# Nanobody substitutions against a Geomonas sulfurtransferase

The nanobody covers a mostly helical surface of a sulfurtransferase from Geomonas. At its center is a hydrophobic patch of tryptophan, phenylalanine and leucine, with lysine and arginine side chains around the rim. The binder's CDR2 lies along one side and its CDR3 along the other, while CDR1 and the framework add contacts to the patch.

Target sequence: MEPKELLERMKRNKGPVIVDVRTGLEFRRGHICGAHHAPTWKIFLGLAKLPADRGTELVVTCEHGPRAQITQKILHSRGYHNVTLLSGHMAGWRRSGMPVVK

Starting nanobody: EVQLLESGGGLVQAGDSLRLSCAASGRTSSIAAMGWFRQAPGKEREFVAAIALDDGSTYYADSVKGRFTISRDNAKNTVYLQMNSLKPEDTAIYYCAAYTQRLDRRTNTSIVSLYWGQGTQVTVSS

Backbone model:
């Protein structure tokens, strides 16, 4: 999903659930408004609070891509079939001048 | 490539305290989180507590909140589980776990693994 598309959908209150799989330190330094923080280790261990509806649209982001890619594979194996990645992840989001909070 | 050595288990009475330790060795720089799970006879292994090694954030199962505390020793790659106000329901084998994550720069992929200790028995009699 492209950053501009995500931002437009969020403004219309039609956005996916945004899953940020970065560390706590990375998340607190700045994240997409409304993003759900679920570090990769919580997802791997089944400890992340994810929607009960496995059809829910999820957009997964990390800093550069690799953590989000393994997360997508894990979520697919657990029946989350509507999972896409944020193009360019958080590094790309910031380079595009897109808004962050905290 | 990570080894975990647990200690501190034993037999105690209800209301007592115990402190479990888990020493990590090997490729410890790749550890992103450590924690404790437990398994009672005839039950599935369940989550107890975890600590994120980047910022020290802690997480607990509802059944142990307020009674158990996870902490770490920055100098020794050791995590602890302080277990207070123990109940017979806390009787289980307690396993230390370490989640490792590293970037394989040749393939630009994350490699993740989960390592377990041998377990230490905690028995709480009424």

Every structure and binding effect here comes from a model's prediction of the interface, and none is measured. Residues are numbered sequentially along each chain, without an antibody numbering scheme. Each round alters the running best, initially the starting nanobody, and is compared with it.

## Round 1: D55Y and Y99R

Binder Asp55, in CDR2, forms a salt bridge with target Arg28 and rests against Leu25. Binder Tyr99, in CDR3, hydrogen bonds to target Thr40 and packs against Thr40, Trp41 and Phe44. Replacing both is predicted to be severely damaging. The model cannot place the variant with confidence. Losing the salt bridge and putting a charge on the hydrophobic patch are both plausible causes.

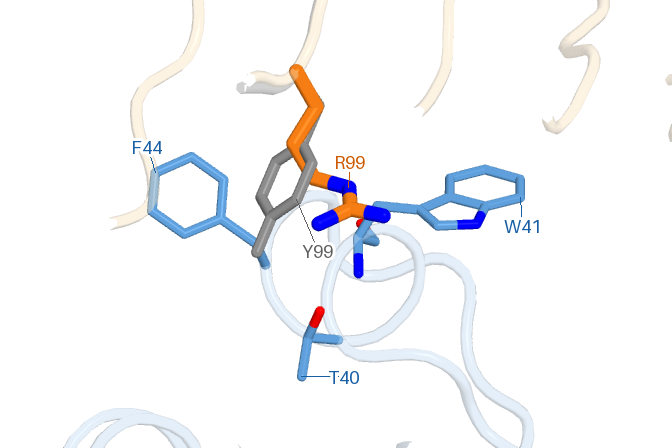
Y99R beside target Thr40, Trp41 and Phe44, with the variant overlaid on the earlier pose, the old side chain gray, the new one orange and target residues blue. Only one of the repeated predictions is pictured each time, with dashes for its possible hydrogen bonds; the text counts only contacts that most of the models share.

## Round 2: Y99N and T109R

Binder Tyr99 gives up its place on the target's aromatic rings to asparagine, and Thr109, a CDR3 residue that only grazes target Pro66, becomes arginine. Computed binding goes down sharply. Again no reliable pose emerges, and the result cannot be assigned to either substitution.

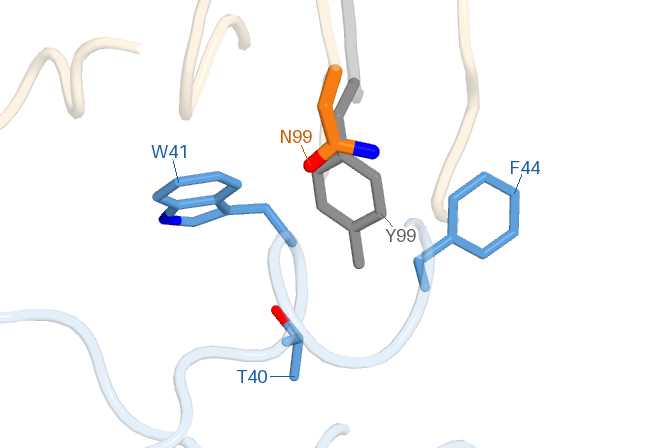
Y99N with target Thr40, Trp41 and Phe44.

## Round 3: Y99N

The same substitution now appears alone, removing the binder ring that meets target Thr40, Trp41 and Phe44. It is predicted to destabilize the complex greatly. The pose remains uncertain, so Y99N suffices for such a loss without T109R. A short polar amide probably covers the aromatic patch poorly.

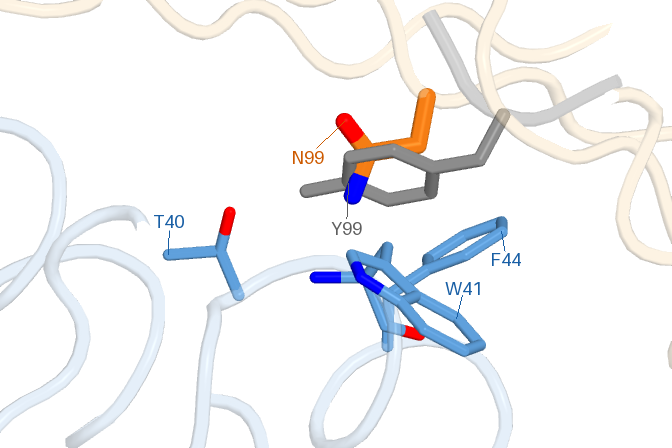
The single substitution Y99N beside target Thr40, Trp41 and Phe44.

## Round 4: A50S and S110K

Binder Ala50, in CDR2, sits against target Trp41. Binder Ser110, in CDR3, touches target Pro66 and hydrogen bonds to the backbone of Arg67. The pair of substitutions is predicted to be highly damaging.

The nanobody docks differently: Ser50 contacts target Leu45 and bonds to its backbone, while Lys110 just brushes target Thr23. Lysine may be repelled by target Arg67, or serine may suit the tryptophan less well than alanine.

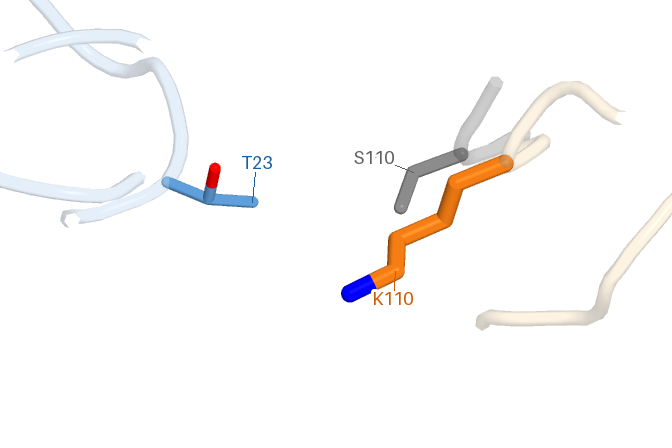
S110K near target Thr23, with the old binder overlaid on the new pose.

## Round 5: A52V

Binder Ala52, in CDR2, makes only glancing contact with target Trp41. With valine there, computed binding falls steeply. Val52 does pack against the tryptophan, but binder Asp54 loses its hydrogen bonds to the backbone of target Gly24 and Leu25. The branched side chain seems to nudge CDR2 out of position, costing more than the added packing returns.

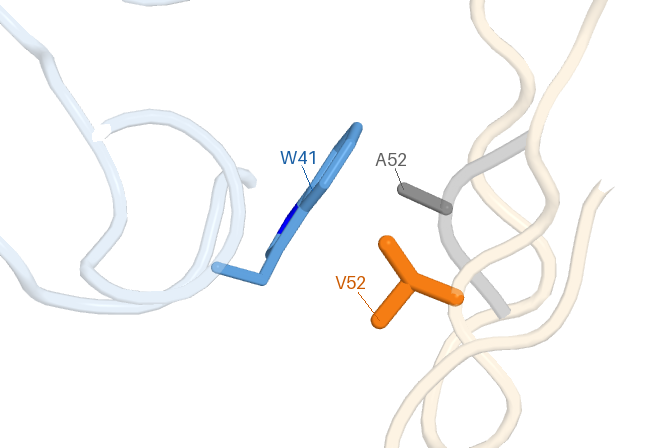
A52V next to target Trp41.

## Round 6: Y99L

Leucine replaces binder Tyr99, removing both the ring on the hydrophobic patch and the hydroxyl bonded to target Thr40. The substitution is predicted to be tolerated, with binding about level, and the starting design remains the running best.

Leu99 packs against target Thr40, Trp41 and Phe44, although in a different pose. Set beside asparagine, this suggests that nonpolar bulk matters more here than hydrogen bonding.

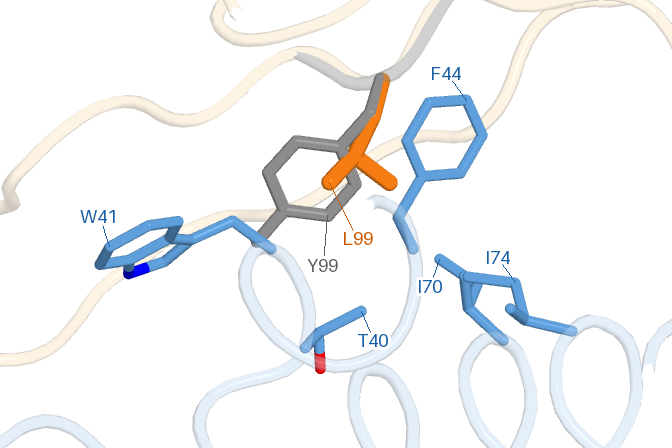
Y99L among target Thr40, Trp41, Phe44, Ile70 and Ile74, with the old binder overlaid on the new pose.

## Round 7: L114F

Binder Leu114, in CDR3, lies against target Phe44 and Leu45. Phenylalanine in its place is predicted to destabilize the complex strongly. Phe114 touches the same residues, so the contacts do not explain the loss; the larger, rigid ring may simply fit less well.

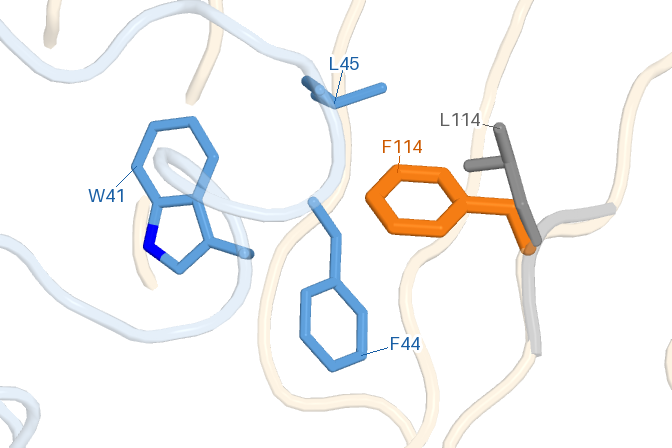
L114F with target Trp41, Phe44 and Leu45.

## Round 8: Q101Y and S110E

Binder Gln101, in CDR3, hydrogen bonds to target Thr40 and leans on Arg67. Binder Ser110 meets target Pro66 and the Arg67 backbone. When both change, computed binding goes down by a wide margin.

Tyr101 stays against target Arg67 but loses the bond to Thr40. Glu110 keeps the backbone bond and Pro66 contact and reaches target Ile70, yet forms no salt bridge. The missing Thr40 bond is a possible cause, though neither substitution is tested alone.

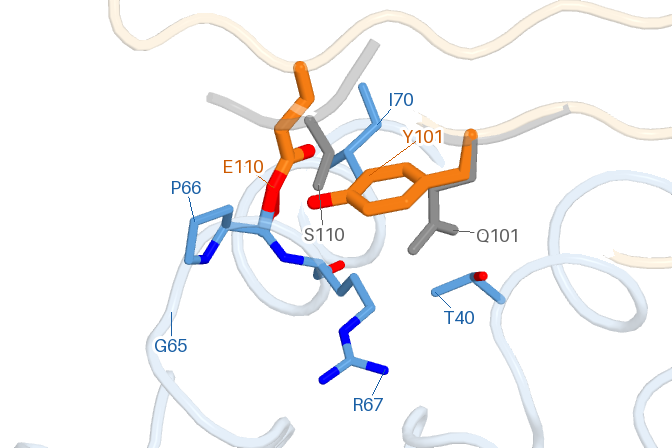
Q101Y and S110E with target Thr40, Pro66, Arg67 and Ile70.

## Round 9: Y59E

Binder Tyr59, in CDR2, packs against target Trp41 and Lys42. Glutamate here is predicted to be advantageous, and the variant becomes the running best. Glu59 forms a salt bridge with target Lys42. At the rim of the patch, pairing with the lysine's charge appears to be worth more than laying a ring along it.

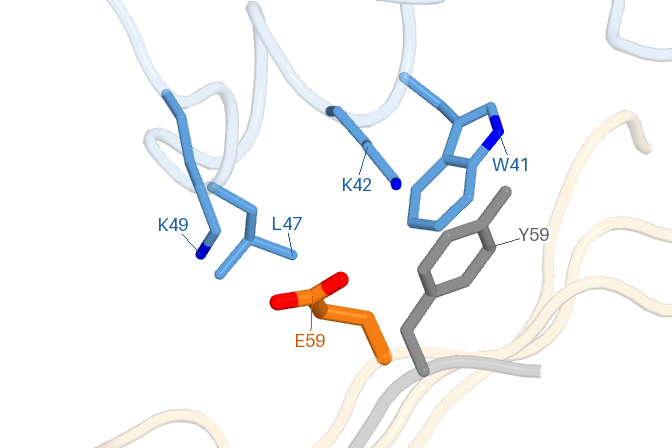
Y59E with target Trp41, Lys42, Leu47 and Lys49.

## Round 10: Y99F and V112Q

In the design carrying Y59E, binder Tyr99 bonds to target Thr40 and packs against Trp41 and Phe44. Binder Val112, also in CDR3, touches target Phe44 and Ile70. Together the substitutions are predicted to stabilize the complex, and both are carried forward.

Phe99 covers target Thr40, Trp41 and Phe44 without a hydrogen bond, and Gln112 keeps valine's partners. Binder Gln101 now packs against target Thr40, while binder Ser110 trades its bond to the target Arg67 backbone for packing on that residue. CDR3 may be settling more snugly, but the credit cannot be divided.

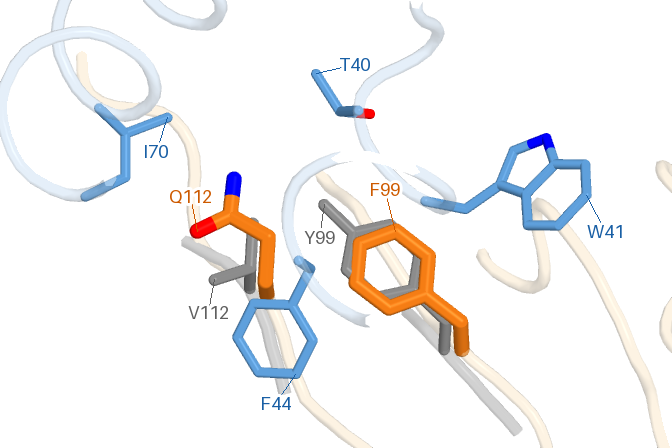
Y99F and V112Q with target Thr40, Trp41, Phe44 and Ile70.

## Round 11: F99L

Binder Phe99, spanning target Thr40, Trp41 and Phe44, becomes leucine. Computed binding goes down, and phenylalanine stays. Leu99 keeps the target's aromatic rings but no longer reaches Thr40. Binder Gln101 also stops packing on target Thr40, and binder Gln112 slips off target Ile70. Although leucine matched tyrosine earlier, phenylalanine seems to fill the site better in this design.

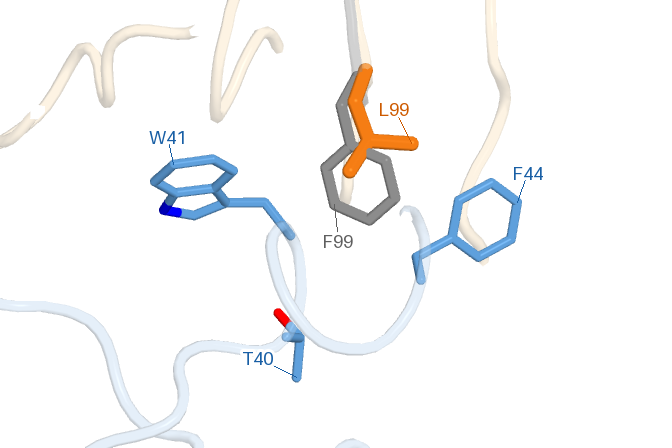
F99L beside target Thr40, Trp41 and Phe44.

## Round 12: L114R

In the running best, binder Leu114 rests on target Leu45. Arginine at this position is predicted to be damaging. Arg114 still touches Leu45, but binder Gln112 loses target Ile70. A long, charged side chain probably suits this nonpolar spot poorly; with the phenylalanine result, that points to a preference for leucine's shape as well as its hydrophobicity.

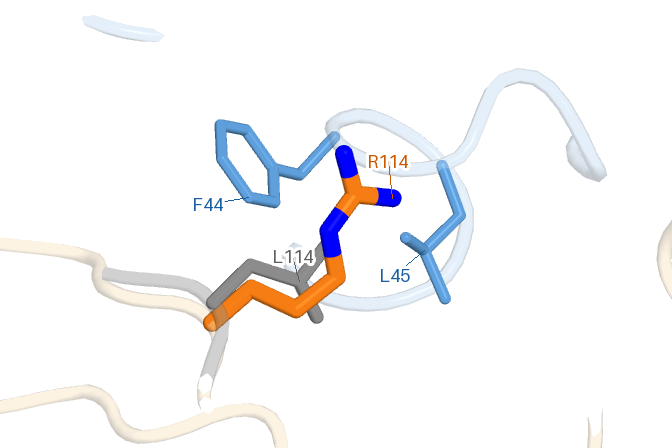
L114R with target Phe44 and Leu45.

## Round 13: D54S and L103T

Binder Asp54, in CDR2, hydrogen bonds to the backbone of target Gly24 and Leu25 and packs against Leu25. Binder Leu103, in CDR3, packs against target Pro66. Shortening both is predicted to destabilize the complex severely.

Ser54 touches target Thr23 without the backbone bonds, and Thr103 hardly reaches target Pro66. Gly24 and Leu25 begin a target helix, where exposed backbone NH groups suit a carboxylate, so aspartate may be hard to replace. The weaker proline contact could also contribute.

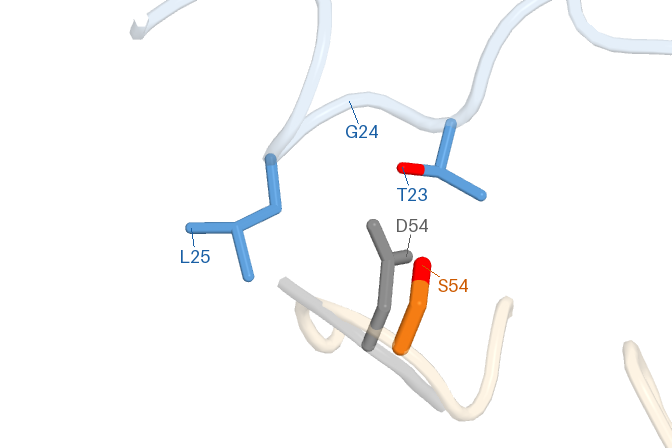
D54S with target Thr23, Gly24 and Leu25.

## Round 14: D54F and D55Q

Binder Asp54 holds the start of that target helix, while binder Asp55 packs against target Gly24, Leu25 and Arg28 and pairs with the arginine's charge. Without these aspartates, computed binding drops heavily.

Phe54 finds no lasting contact, and Gln55 retains only target Gly24. Binder Glu59 gains packing against target Lys42, which evidently does not compensate. The likely cause is the combined loss of backbone bonds and salt bridge.

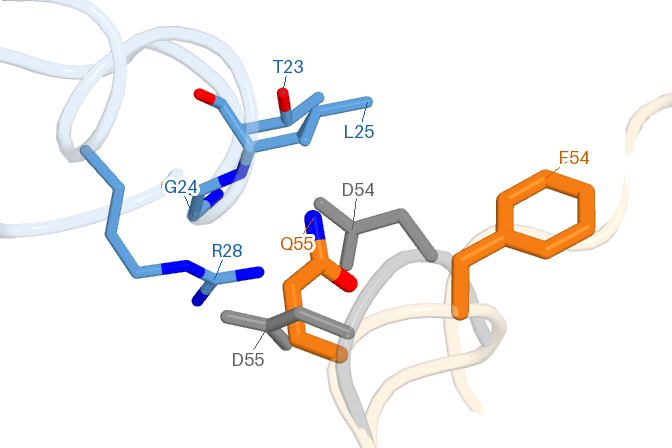
D54F and D55Q with target Thr23, Gly24, Leu25 and Arg28.

## Round 15: S110N

Binder Ser110 now packs against target Pro66 and Arg67. Asparagine is predicted to be advantageous and joins the running best. Asn110 keeps those partners and extends to target Ile70, although binder Gln101 stops packing against target Thr40 and Arg67. A slightly larger neutral side chain may fit this helix better. Reaching Ile70 is no guarantee, since Glu110 did so too in round 8.

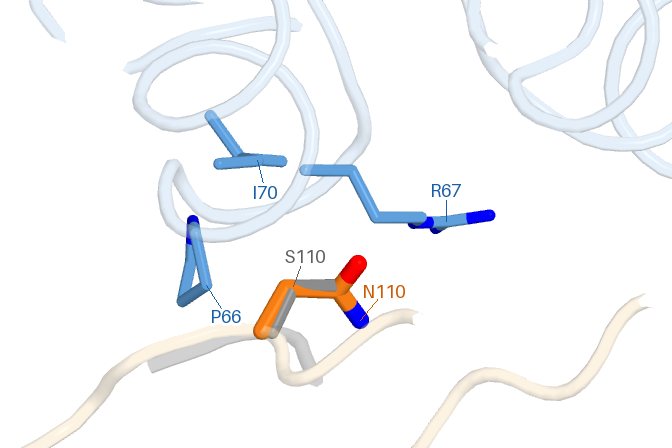
S110N with target Pro66, Arg67 and Ile70.

## Round 16: A33E and N110Y

Binder Ala33, in CDR1, packs against target Trp41, and binder Asn110 against target Pro66, Arg67 and Ile70. This pair of substitutions is predicted to be very damaging.

Glu33 packs on and hydrogen bonds to target Trp41, while Tyr110 loses target Ile70. Binder framework residues Phe37 and Phe47 gain target Leu47 and Trp41, respectively. However, binder Ala52 leaves target Trp41, binder Asp54 loses its bond to target Gly24, and binder Leu103 leaves target Pro66. Such scattered changes suggest that one or both larger side chains shift the interface.

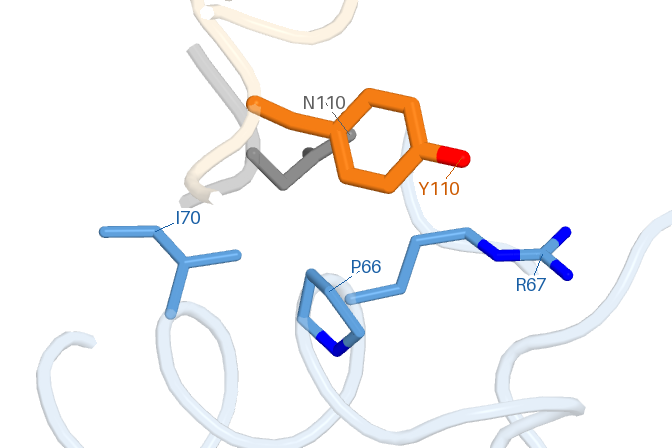
N110Y with target Pro66, Arg67 and Ile70.

## Round 17: A33K

Lysine alone replaces binder Ala33, the small side chain against target Trp41. Computed binding goes down drastically. No dependable pose is found, so the reason is uncertain, but a long, charged residue probably has too little room beside the tryptophan.

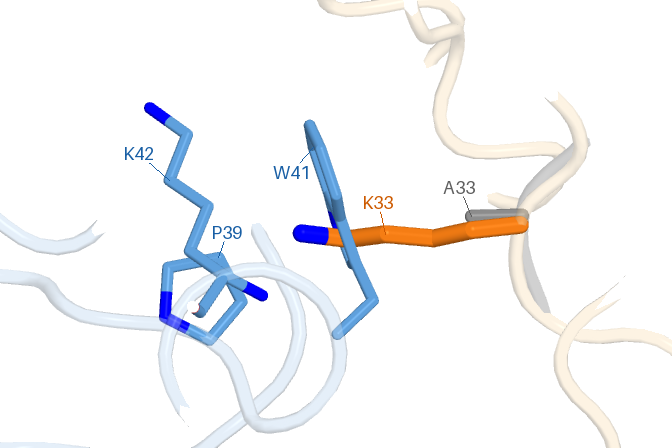
A33K near target Pro39, Trp41 and Lys42, with the variant overlaid on the earlier pose.

## The final design

The best design overall comes from round 15 and carries Y59E, Y99F, S110N and V112Q. Its interface is modelled with confidence, and its predicted binding is far better than that of the starting nanobody.

Final sequence: EVQLLESGGGLVQAGDSLRLSCAASGRTSSIAAMGWFRQAPGKEREFVAAIALDDGSTEYADSVKGRFTISRDNAKNTVYLQMNSLKPEDTAIYYCAAFTQRLDRRTNTNIQSLYWGQGTQVTVSS

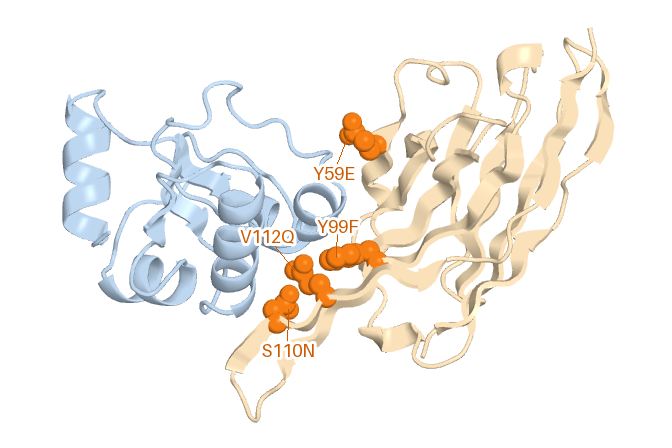
The whole final complex, with the target pale blue, the binder pale orange and side chains that differ from the start as orange spheres.

## What this target wants from a binder

At the center, the predictions favor close nonpolar packing on target Trp41, Phe44 and Leu45. Binder position 99 needs hydrophobic bulk, with phenylalanine ahead of leucine, and position 114 prefers leucine to phenylalanine or arginine. Alanines at binder positions 33, 50 and 52 leave room for the tryptophan, though position 50 is never tested alone.

At the rim, they favor well-placed acids: binder Glu59 for target Lys42, binder Asp55 for target Arg28, and binder Asp54 for the backbone of target Gly24 and Leu25. Only the glutamate's benefit is isolated.

Toward target Pro66, Arg67 and Ile70, they favor a compact, neutral asparagine at binder position 110. The best design also has binder Leu103 on target Pro66, binder Gln112 on target Phe44 and Ile70, and binder Gln101 bonded to target Thr40, all supported only by paired substitutions.

The predictions argue against small polar or charged residues at binder position 99, extra bulk at 33 or 52, and any new contact that costs CDR2 its hold on the target backbone.